The target is a Tox-REase-2 domain-containing protein.

Target sequence: MAGTPERQMSGANGRQVWADGFRPADGAIIDAKNVRKQGCSPRTLQGLQEGSFNTNMLLKGDESELTRYQSAIDNPANHAQYLEIDTNDQSTTGYRQYLWASHHVTNNVRYVP

Starting binder sequence: HESPRAELNRRLKAIVDAAFALPHPTMADVLAAAKEIHSIYRSFILANEDDKVLQELKAVYKKYYGKLSDLFRALQ

Co-folded model of the target and the binder:
Amino acid sequence: MAGTPERQMSGANGRQVWADGFRPADGAIIDAKNVRKQGCSPRTLQGLQEGSFNTNMLLKGDESELTRYQSAIDNPANHAQYLEIDTNDQSTTGYRQYLWASHHVTNNVRYVP
Amino acid sequence: HESPRAELNRRLKAIVDAAFALPHPTMADVLAAAKEIHSIYRSFILANEDDKVLQELKAVYKKYYGKLSDLFRALQ
């Protein structure tokens, strides 16, 4: 198998998370967040700050996902060091950084056009 | 002569302490500090292969990232 296949990881709390990839060189769990139409997502920092209905509808699911990622990082058996979020939509990077930082998820958000 | 763990701790502490010392920190200030400590942490990961050392580095990073997260939440 070439590249980094999709991977299921066990969290320290026993929950499972599916990751898009894992980079052994620096221990990054890789999560790709690509959209069809850039700049149109409700996942924006402005939406968070304004309490936008469309933004708020997504928060519960996104918060659940980030707790699963951090639990996988916390489990030493995974040899994971942090979460890398790769997105093709620059308008969402502030949302991702804000939400993950607010919930103590060790991460790096990358814009990959 | 400094261990990787001790060196990372010293460098991350300096950045986090500076963020807490700001008289009126903004969310942008805290996010910038988080990006900086991540960049340093990654350079240490890439320079070390021993799993015991890597777990020590992760614990240091999580400690200081957690302090920034607490500051970030306090600004909300």

All structures and effects on binding here are computed predictions, not measurements.

## Variant 1

Binder Leu46 rests against target Ala25 and Asp26, and binder Arg73 hydrogen-bonds to the backbone of target Ser102. Does p.Leu46Phe/p.Arg73Tyr help predicted binding, hurt it, or leave it unchanged?

It hurts greatly, so the starting design stays. The variant cannot be placed reliably on the target, leaving no contacts to show which replacement is responsible.

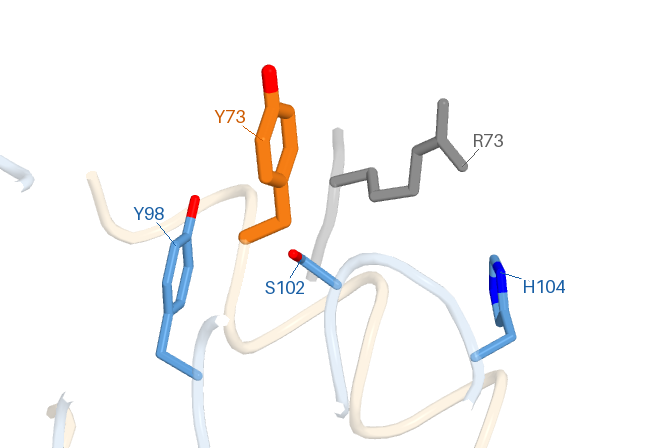
Binder p.Arg73Tyr is shown with the old side chain gray, the new one orange, and target Tyr98, Ser102 and His104 blue. In every panel, a dashed line is a polar contact in that particular model; the discussion ignores those that don't recur across predictions.

## Variant 2

Binder Asp51 hydrogen-bonds to target His79, binder Tyr65 to target Val105 and Asn107, and binder Arg73 to target Ser102; binder Val53 has no stable contact. How does p.Asp51Glu/p.Val53Thr/p.Tyr65His/p.Arg73Lys affect affinity?

Predicted affinity decreases, and the variant is dropped. Binder His65 gains contact with target Trp100, but the bonds to target Asn107 and Ser102 disappear, which may contribute to the decline.

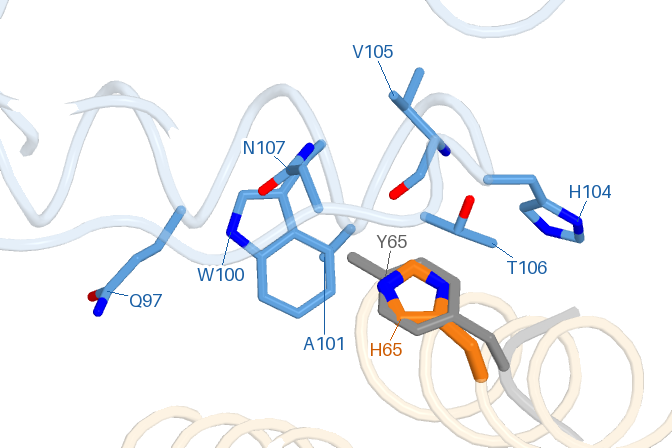
Binder p.Tyr65His is shown with target Trp100, Val105 and Asn107.

## Variant 3

Binder Lys58 hydrogen-bonds to the target backbone at Ile73 and Ala80. Binder Ser69 and Phe72 both touch target Ala101, while binder Ala34 lacks a regular partner. Is the binder worse after p.Ala34His/p.Lys58Met/p.Ser69His/p.Phe72Leu than the best design so far?

Yes, it is predicted to bind far worse and is discarded. No dependable complex emerges. Methionine cannot donate lysine's hydrogen bonds, but that is only one possible cause.

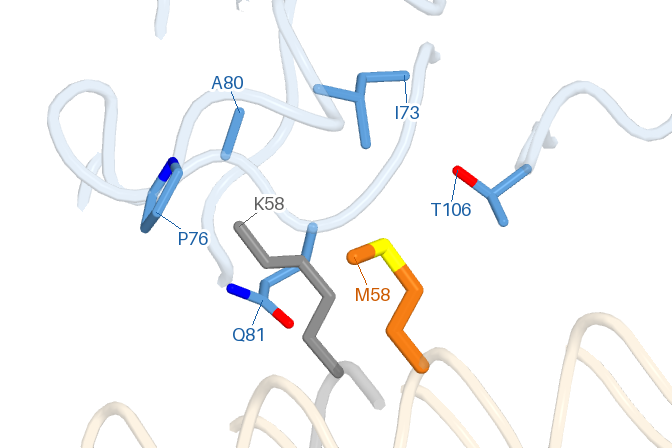
Binder p.Lys58Met is shown with target Ile73, Ala80 and Gln81.

## Variant 4

Binder Tyr65 lies against target Val105 and Thr106, and binder Gln76 against target Tyr98; binder Met27 and Ala34 make no lasting contact. Is p.Met27Arg/p.Ala34Lys/p.Tyr65His/p.Gln76Asn helpful, harmful or neutral?

It is very harmful to predicted binding, and the starting design remains. The binder's placement is too uncertain for contacts to explain why.

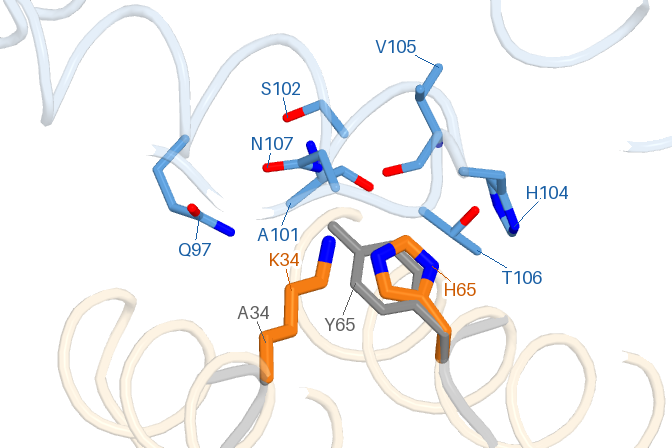
Binder p.Ala34Lys/p.Tyr65His is overlaid on the earlier design's pose, with target Gln97, Val105 and Thr106.

## Variant 5

Binder Tyr41 hydrogen-bonds to target Gln81 and touches target Tyr82. Binder Leu31 and Arg73 meet target Gln97 and Ser102, respectively, while binder Ala34 has no steady partner. What does p.Leu31Tyr/p.Ala34Gln/p.Tyr41Trp/p.Arg73His do to affinity?

Computed affinity falls, so nothing is kept. Binder Trp41 still bonds to the backbone of target Gln81 but loses the side-chain bond and target Tyr82, and binder His73 disengages. These losses may outweigh binder Gln34's new contact with target Trp100.

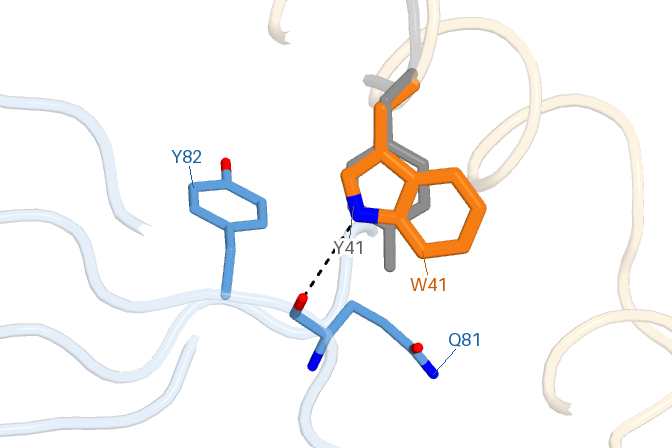
Binder p.Tyr41Trp is shown with target Gln81 and Tyr82.

## Variant 6

Binder Asp70 hydrogen-bonds to target His104, and binder Met27 has no consistent contact. Does p.Met27Trp/p.Asp70Phe make a worse binder than the best design so far?

No, predicted binding is about the same, and the starting design stays. Binder Trp27 reaches target Leu45 and Gln49, while binder Phe70 only grazes target His104. The gain and loss may cancel, or both may matter little.

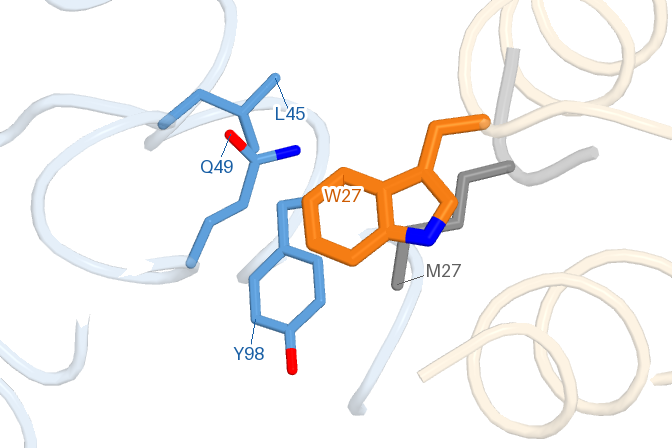
Binder p.Met27Trp is shown with target Leu45, Gln49 and Tyr98.

## Variant 7

On the binder's third helix, Asp51, Ser69 and Arg73 hydrogen-bond to target His79, Ala101 and Ser102, respectively, and binder Gly66 brushes target His104. Does p.Asp51Leu/p.Gly66Leu/p.Ser69His/p.Arg73His help, hurt or make no difference?

It hurts modelled binding and is set aside. Binder Leu66 and His69 press against target His104, with His69 also bonding to it, but those three original bonds vanish, as does binder Asp70's. Added packing seems not to compensate.

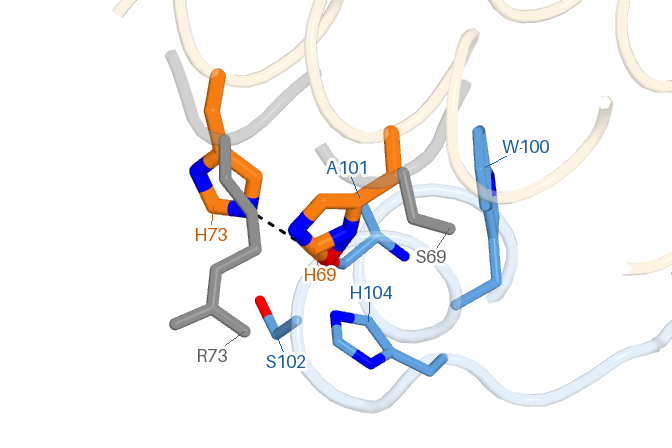
Binder p.Ser69His/p.Arg73His is shown with target Ala101, Ser102 and His104.

## Variant 8

On the binder's second helix, Lys35 hydrogen-bonds to the backbone of target Val109, and binder Ile45 sits against target Asp26, Gln81 and Tyr82. How does affinity respond to p.Lys35Ile/p.Ile45Val?

There is no discernible predicted effect, and neither replacement is adopted. Binder Ile35 loses the bond and the shorter Val45 misses target Tyr82, while binder Tyr65 gains a bond to target Trp100. The lost contacts appear dispensable or offset.

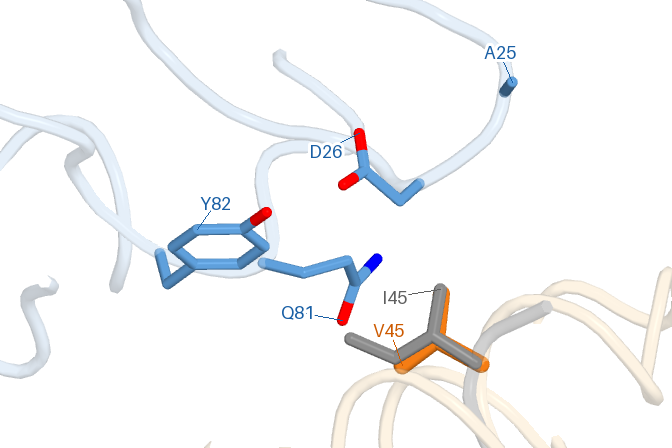
Binder p.Ile45Val is shown with target Asp26, Gln81 and Tyr82.

## Variant 9

Binder His38 touches target Tyr82 and Asn108, binder Lys62 forms a salt bridge with target Asp74, and binder Tyr65 bonds to target Val105 and Asn107. Binder Ser39 has no stable partner. Is the binder worse after p.His38Phe/p.Ser39Asp/p.Lys62Arg/p.Tyr65His?

No, it is predicted to bind better and becomes the best design so far. Binder Phe38 and Arg62 keep the old contacts, with Arg62 also reaching target Gln70. Binder His65 bonds to target Trp100 and Val105 and touches target His104. The added contacts may help, but His65 also appeared in two losing variants, and no replacement earns the credit alone.

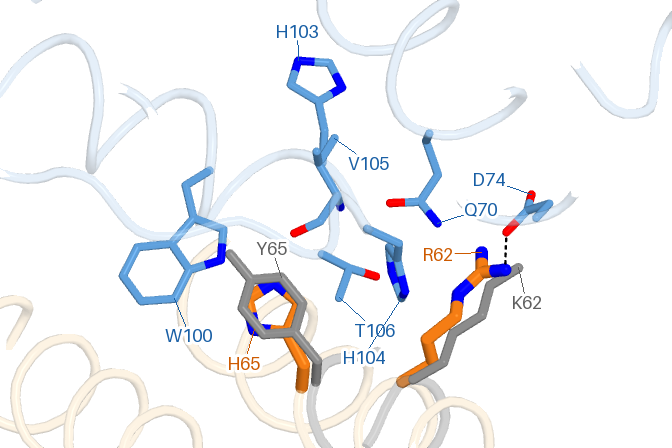
Binder p.Lys62Arg/p.Tyr65His is shown with target Gln70, Asp74, Trp100 and His104.

## Variant 10

In this new design, binder Ala34 rests on target Trp100, which binder Lys35 only skims. Does p.Ala34Met/p.Lys35Glu rate as helpful, harmful or neutral?

It helps predicted binding, and both replacements carry forward. Binder Met34 spans target Trp100 and Ala101, while binder Glu35 hydrogen-bonds to target Gln97 and lies against target Trp100. A longer nonpolar side chain beside a hydrogen-bond acceptor probably covers this target helix better.

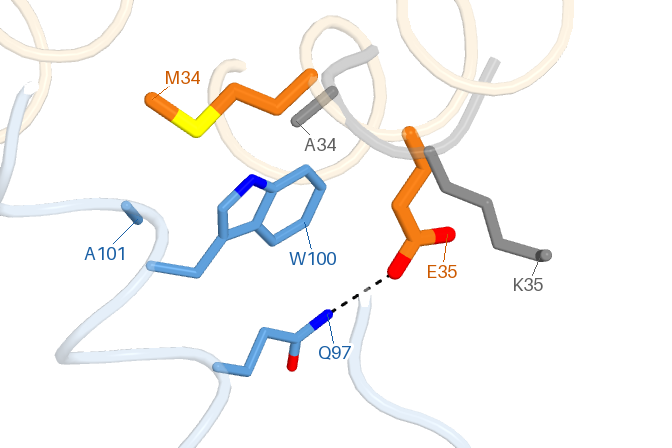
Binder p.Ala34Met/p.Lys35Glu is shown with target Gln97, Trp100 and Ala101.

## Variant 11

Binder Phe38 touches target Tyr82 and Asn108, and binder Leu46 touches target Asp26. Binder Tyr41 and Asp51 bond to target Gln81 and His79, respectively. What is the effect of p.Phe38His/p.Tyr41Gly/p.Leu46Lys/p.Asp51Asn on affinity?

Predicted affinity drops sharply, and the variant is rejected. No trustworthy arrangement is found, so the cause is uncertain, though glycine removes tyrosine's bonding group and may loosen the helix.

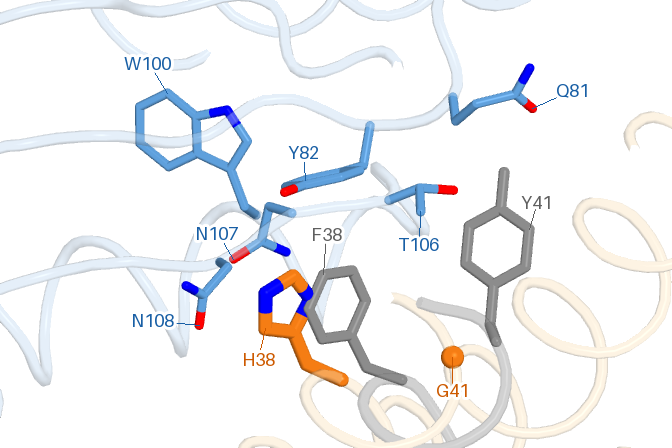
Binder p.Phe38His/p.Tyr41Gly is shown with target Gln81, Tyr82 and Asn108.

## Variant 12

Binder Asp51, Arg73 and Gln76 hydrogen-bond to target His79, Ser102 and Tyr98, respectively, and binder Leu54 grazes target Gln81. Does p.Asp51Lys/p.Leu54Val/p.Arg73Gln/p.Gln76Glu bind worse than the best design so far?

Yes, predicted binding is worse, and it is not kept. Binder Gln73 and Glu76 preserve their bonds, but binder Lys51 merely touches target His79, and binder Tyr41 loses a bond to target Gln81. These losses may matter, although binder Lys58 gains a bond to that glutamine.

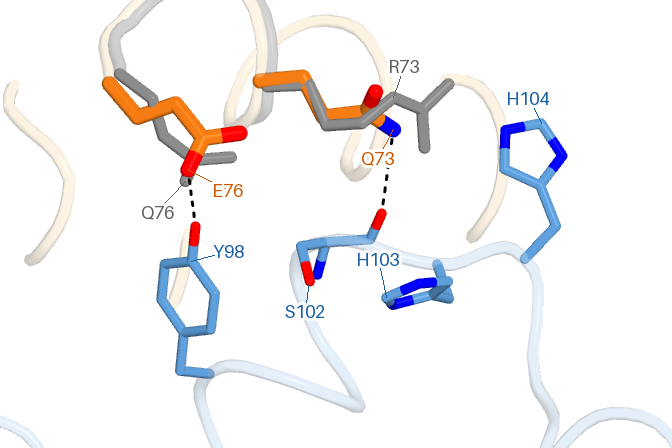
Binder p.Arg73Gln/p.Gln76Glu is shown with target Tyr98 and Ser102.

## Variant 13

Binder Met34 covers target Trp100 and Ala101, while binder Met27 has no lasting contact. Does p.Met27Ala/p.Met34Ile help, hurt or do neither?

It hurts computed binding, so both methionines stay. Binder Ile34 makes no stable contact, and neighbouring Glu35 lets go of target Gln97 and Trp100. A looser hold on this patch is a plausible cause.

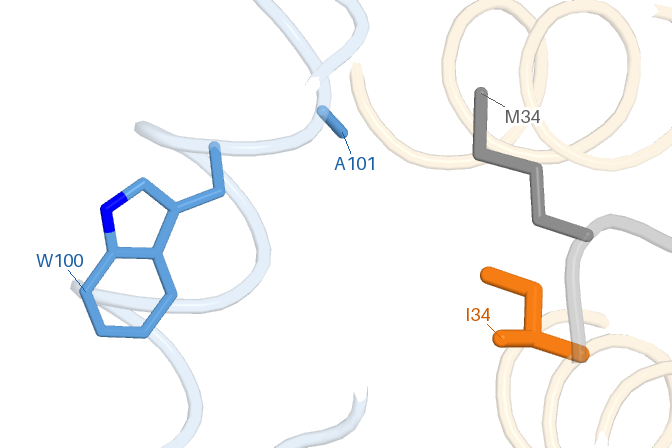
Binder p.Met34Ile is shown with target Trp100 and Ala101.

## Variant 14

Binder Asn9, in the first helix, has no regular target partner, and binder Met34 again starts against target Trp100 and Ala101. How does p.Asn9Glu/p.Met34Ile affect affinity?

Predicted affinity is essentially unchanged, and the best design so far stands. This time binder Ile34 keeps both contacts, and binder Met27 reaches target Tyr98. Isoleucine can evidently fit, suggesting that the previous decline involved losing Met27, alone or in combination.

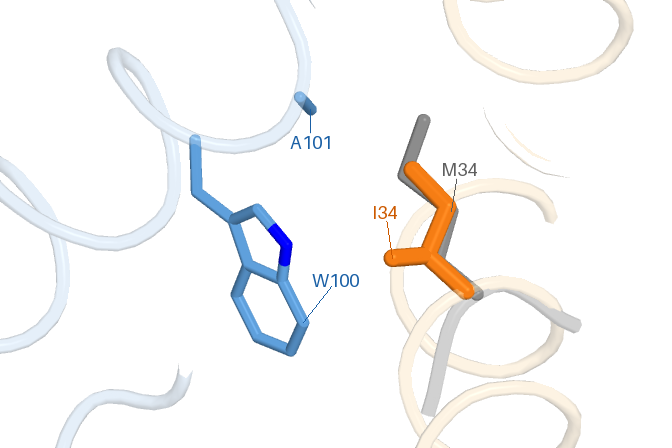
Binder p.Met34Ile is drawn beside target Trp100 and Ala101.

## Variant 15

Binder Met34 touches target Trp100, binder Phe38 touches target Tyr82, and binder Tyr41 bonds to target Gln81. Binder His65 bonds to the target backbone at Trp100, His103 and Val105. Is the binder worse after p.Met34Phe/p.Phe38Tyr/p.Tyr41Asn/p.His65Leu?

Yes, it is expected to bind far worse and is dropped. The binder shifts, its Asn41 has no steady contact, and its Leu65 only rests on target Thr106. Losing hydrogen bonds at both positions probably contributes.

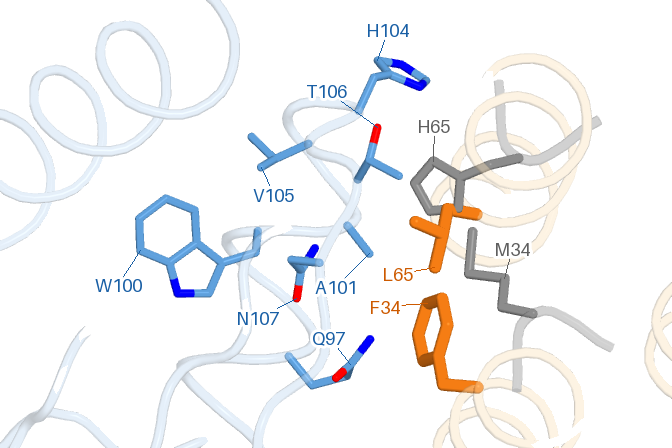
Binder p.Met34Phe/p.His65Leu is shown with target Gln97, Trp100, Ala101 and Thr106.

## Variant 16

Binder Arg42 forms a salt bridge with target Asp26 and bonds to target Tyr82, near the similarly charged target Arg23. Binder Gln76 bonds to target Tyr98. What happens to affinity with p.Arg42Lys/p.Gln76Phe?

Modelled affinity decreases, and neither replacement is kept. Binder Lys42 retains arginine's contacts, but binder Phe76 touches target Tyr98 without bonding. Bonds from binder Tyr41 to target Gln81's side chain and from binder Gly66 to target His104 also vanish, so scattered losses may add up.

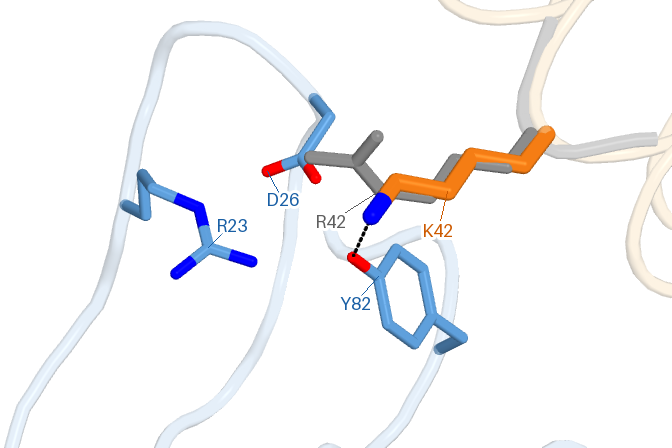
Binder p.Arg42Lys is shown with target Arg23, Asp26 and Tyr82.

## Variant 17

Binder Asp51 bonds to target His79, and binder Leu54 brushes target Gln81. Binder Ser69 and Arg73 bond to the target backbone between Ala101 and His103. Is p.Asp51Thr/p.Leu54His/p.Ser69Tyr/p.Arg73Gln helpful, harmful or neutral?

It severely harms predicted binding and is discarded. Binder Thr51, His54 and Tyr69 touch the target without hydrogen-bonding, and binder Gln73 loses contact. The bulky tyrosine may prevent the close approach that serine allows.

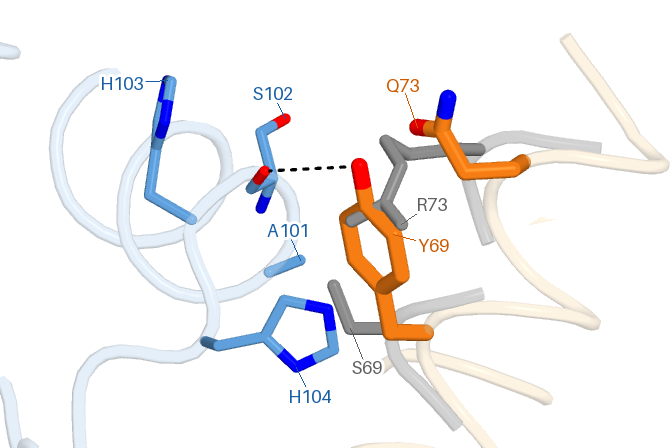
Binder p.Ser69Tyr/p.Arg73Gln is shown with target Ala101, Ser102, His103 and His104.

## What the predictions favor

The best design overall is variant 10, which carries p.Ala34Met/p.Lys35Glu/p.His38Phe/p.Ser39Asp/p.Lys62Arg/p.Tyr65His and is predicted to bind far better than the start.

Final binder sequence: HESPRAELNRRLKAIVDAAFALPHPTMADVLAAMEEIFDIYRSFILANEDDKVLQELKAVYRKYHGKLSDLFRALQ

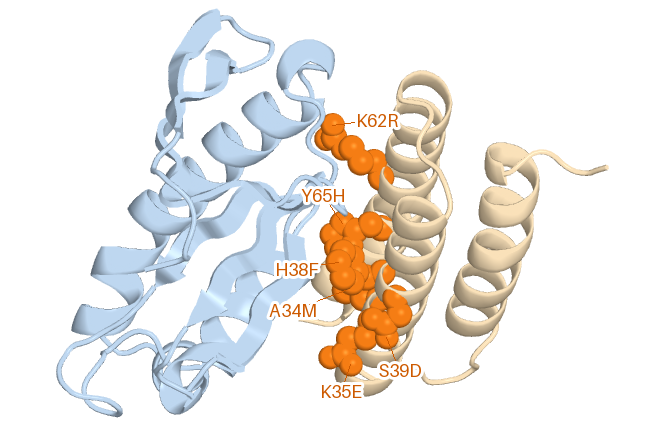
The final complex shows the target in pale blue and the binder in pale orange, with side chains that differ from the start as orange spheres.

The predictions favor a binder that gathers around target Trp100, with nonpolar Met34 for packing, Glu35 to accept a bond from target Gln97, and His65 to bond to the target backbone. They also favor an aromatic ring at binder position 38 against target Tyr82, and a positive side chain at binder position 62 facing target Asp74. These replacements arrived in groups, so their separate contributions are unknown.

The rest of the modelled interface relies largely on polar partners: binder Tyr41 with target Gln81, binder Arg42 with target Asp26, binder Asp51 with target His79, binder Gln76 with target Tyr98, and binder Lys58, Ser69 and Arg73 with the target backbone. Every variant altering any of these fared worse, though always alongside other replacements. Binder positions 45 and 70 appear more tolerant.

Overall, the predictions favor keeping binder position 69 small and polar, preserving the reach and hydroxyl of binder Tyr41, and avoiding added bulk that costs several hydrogen bonds.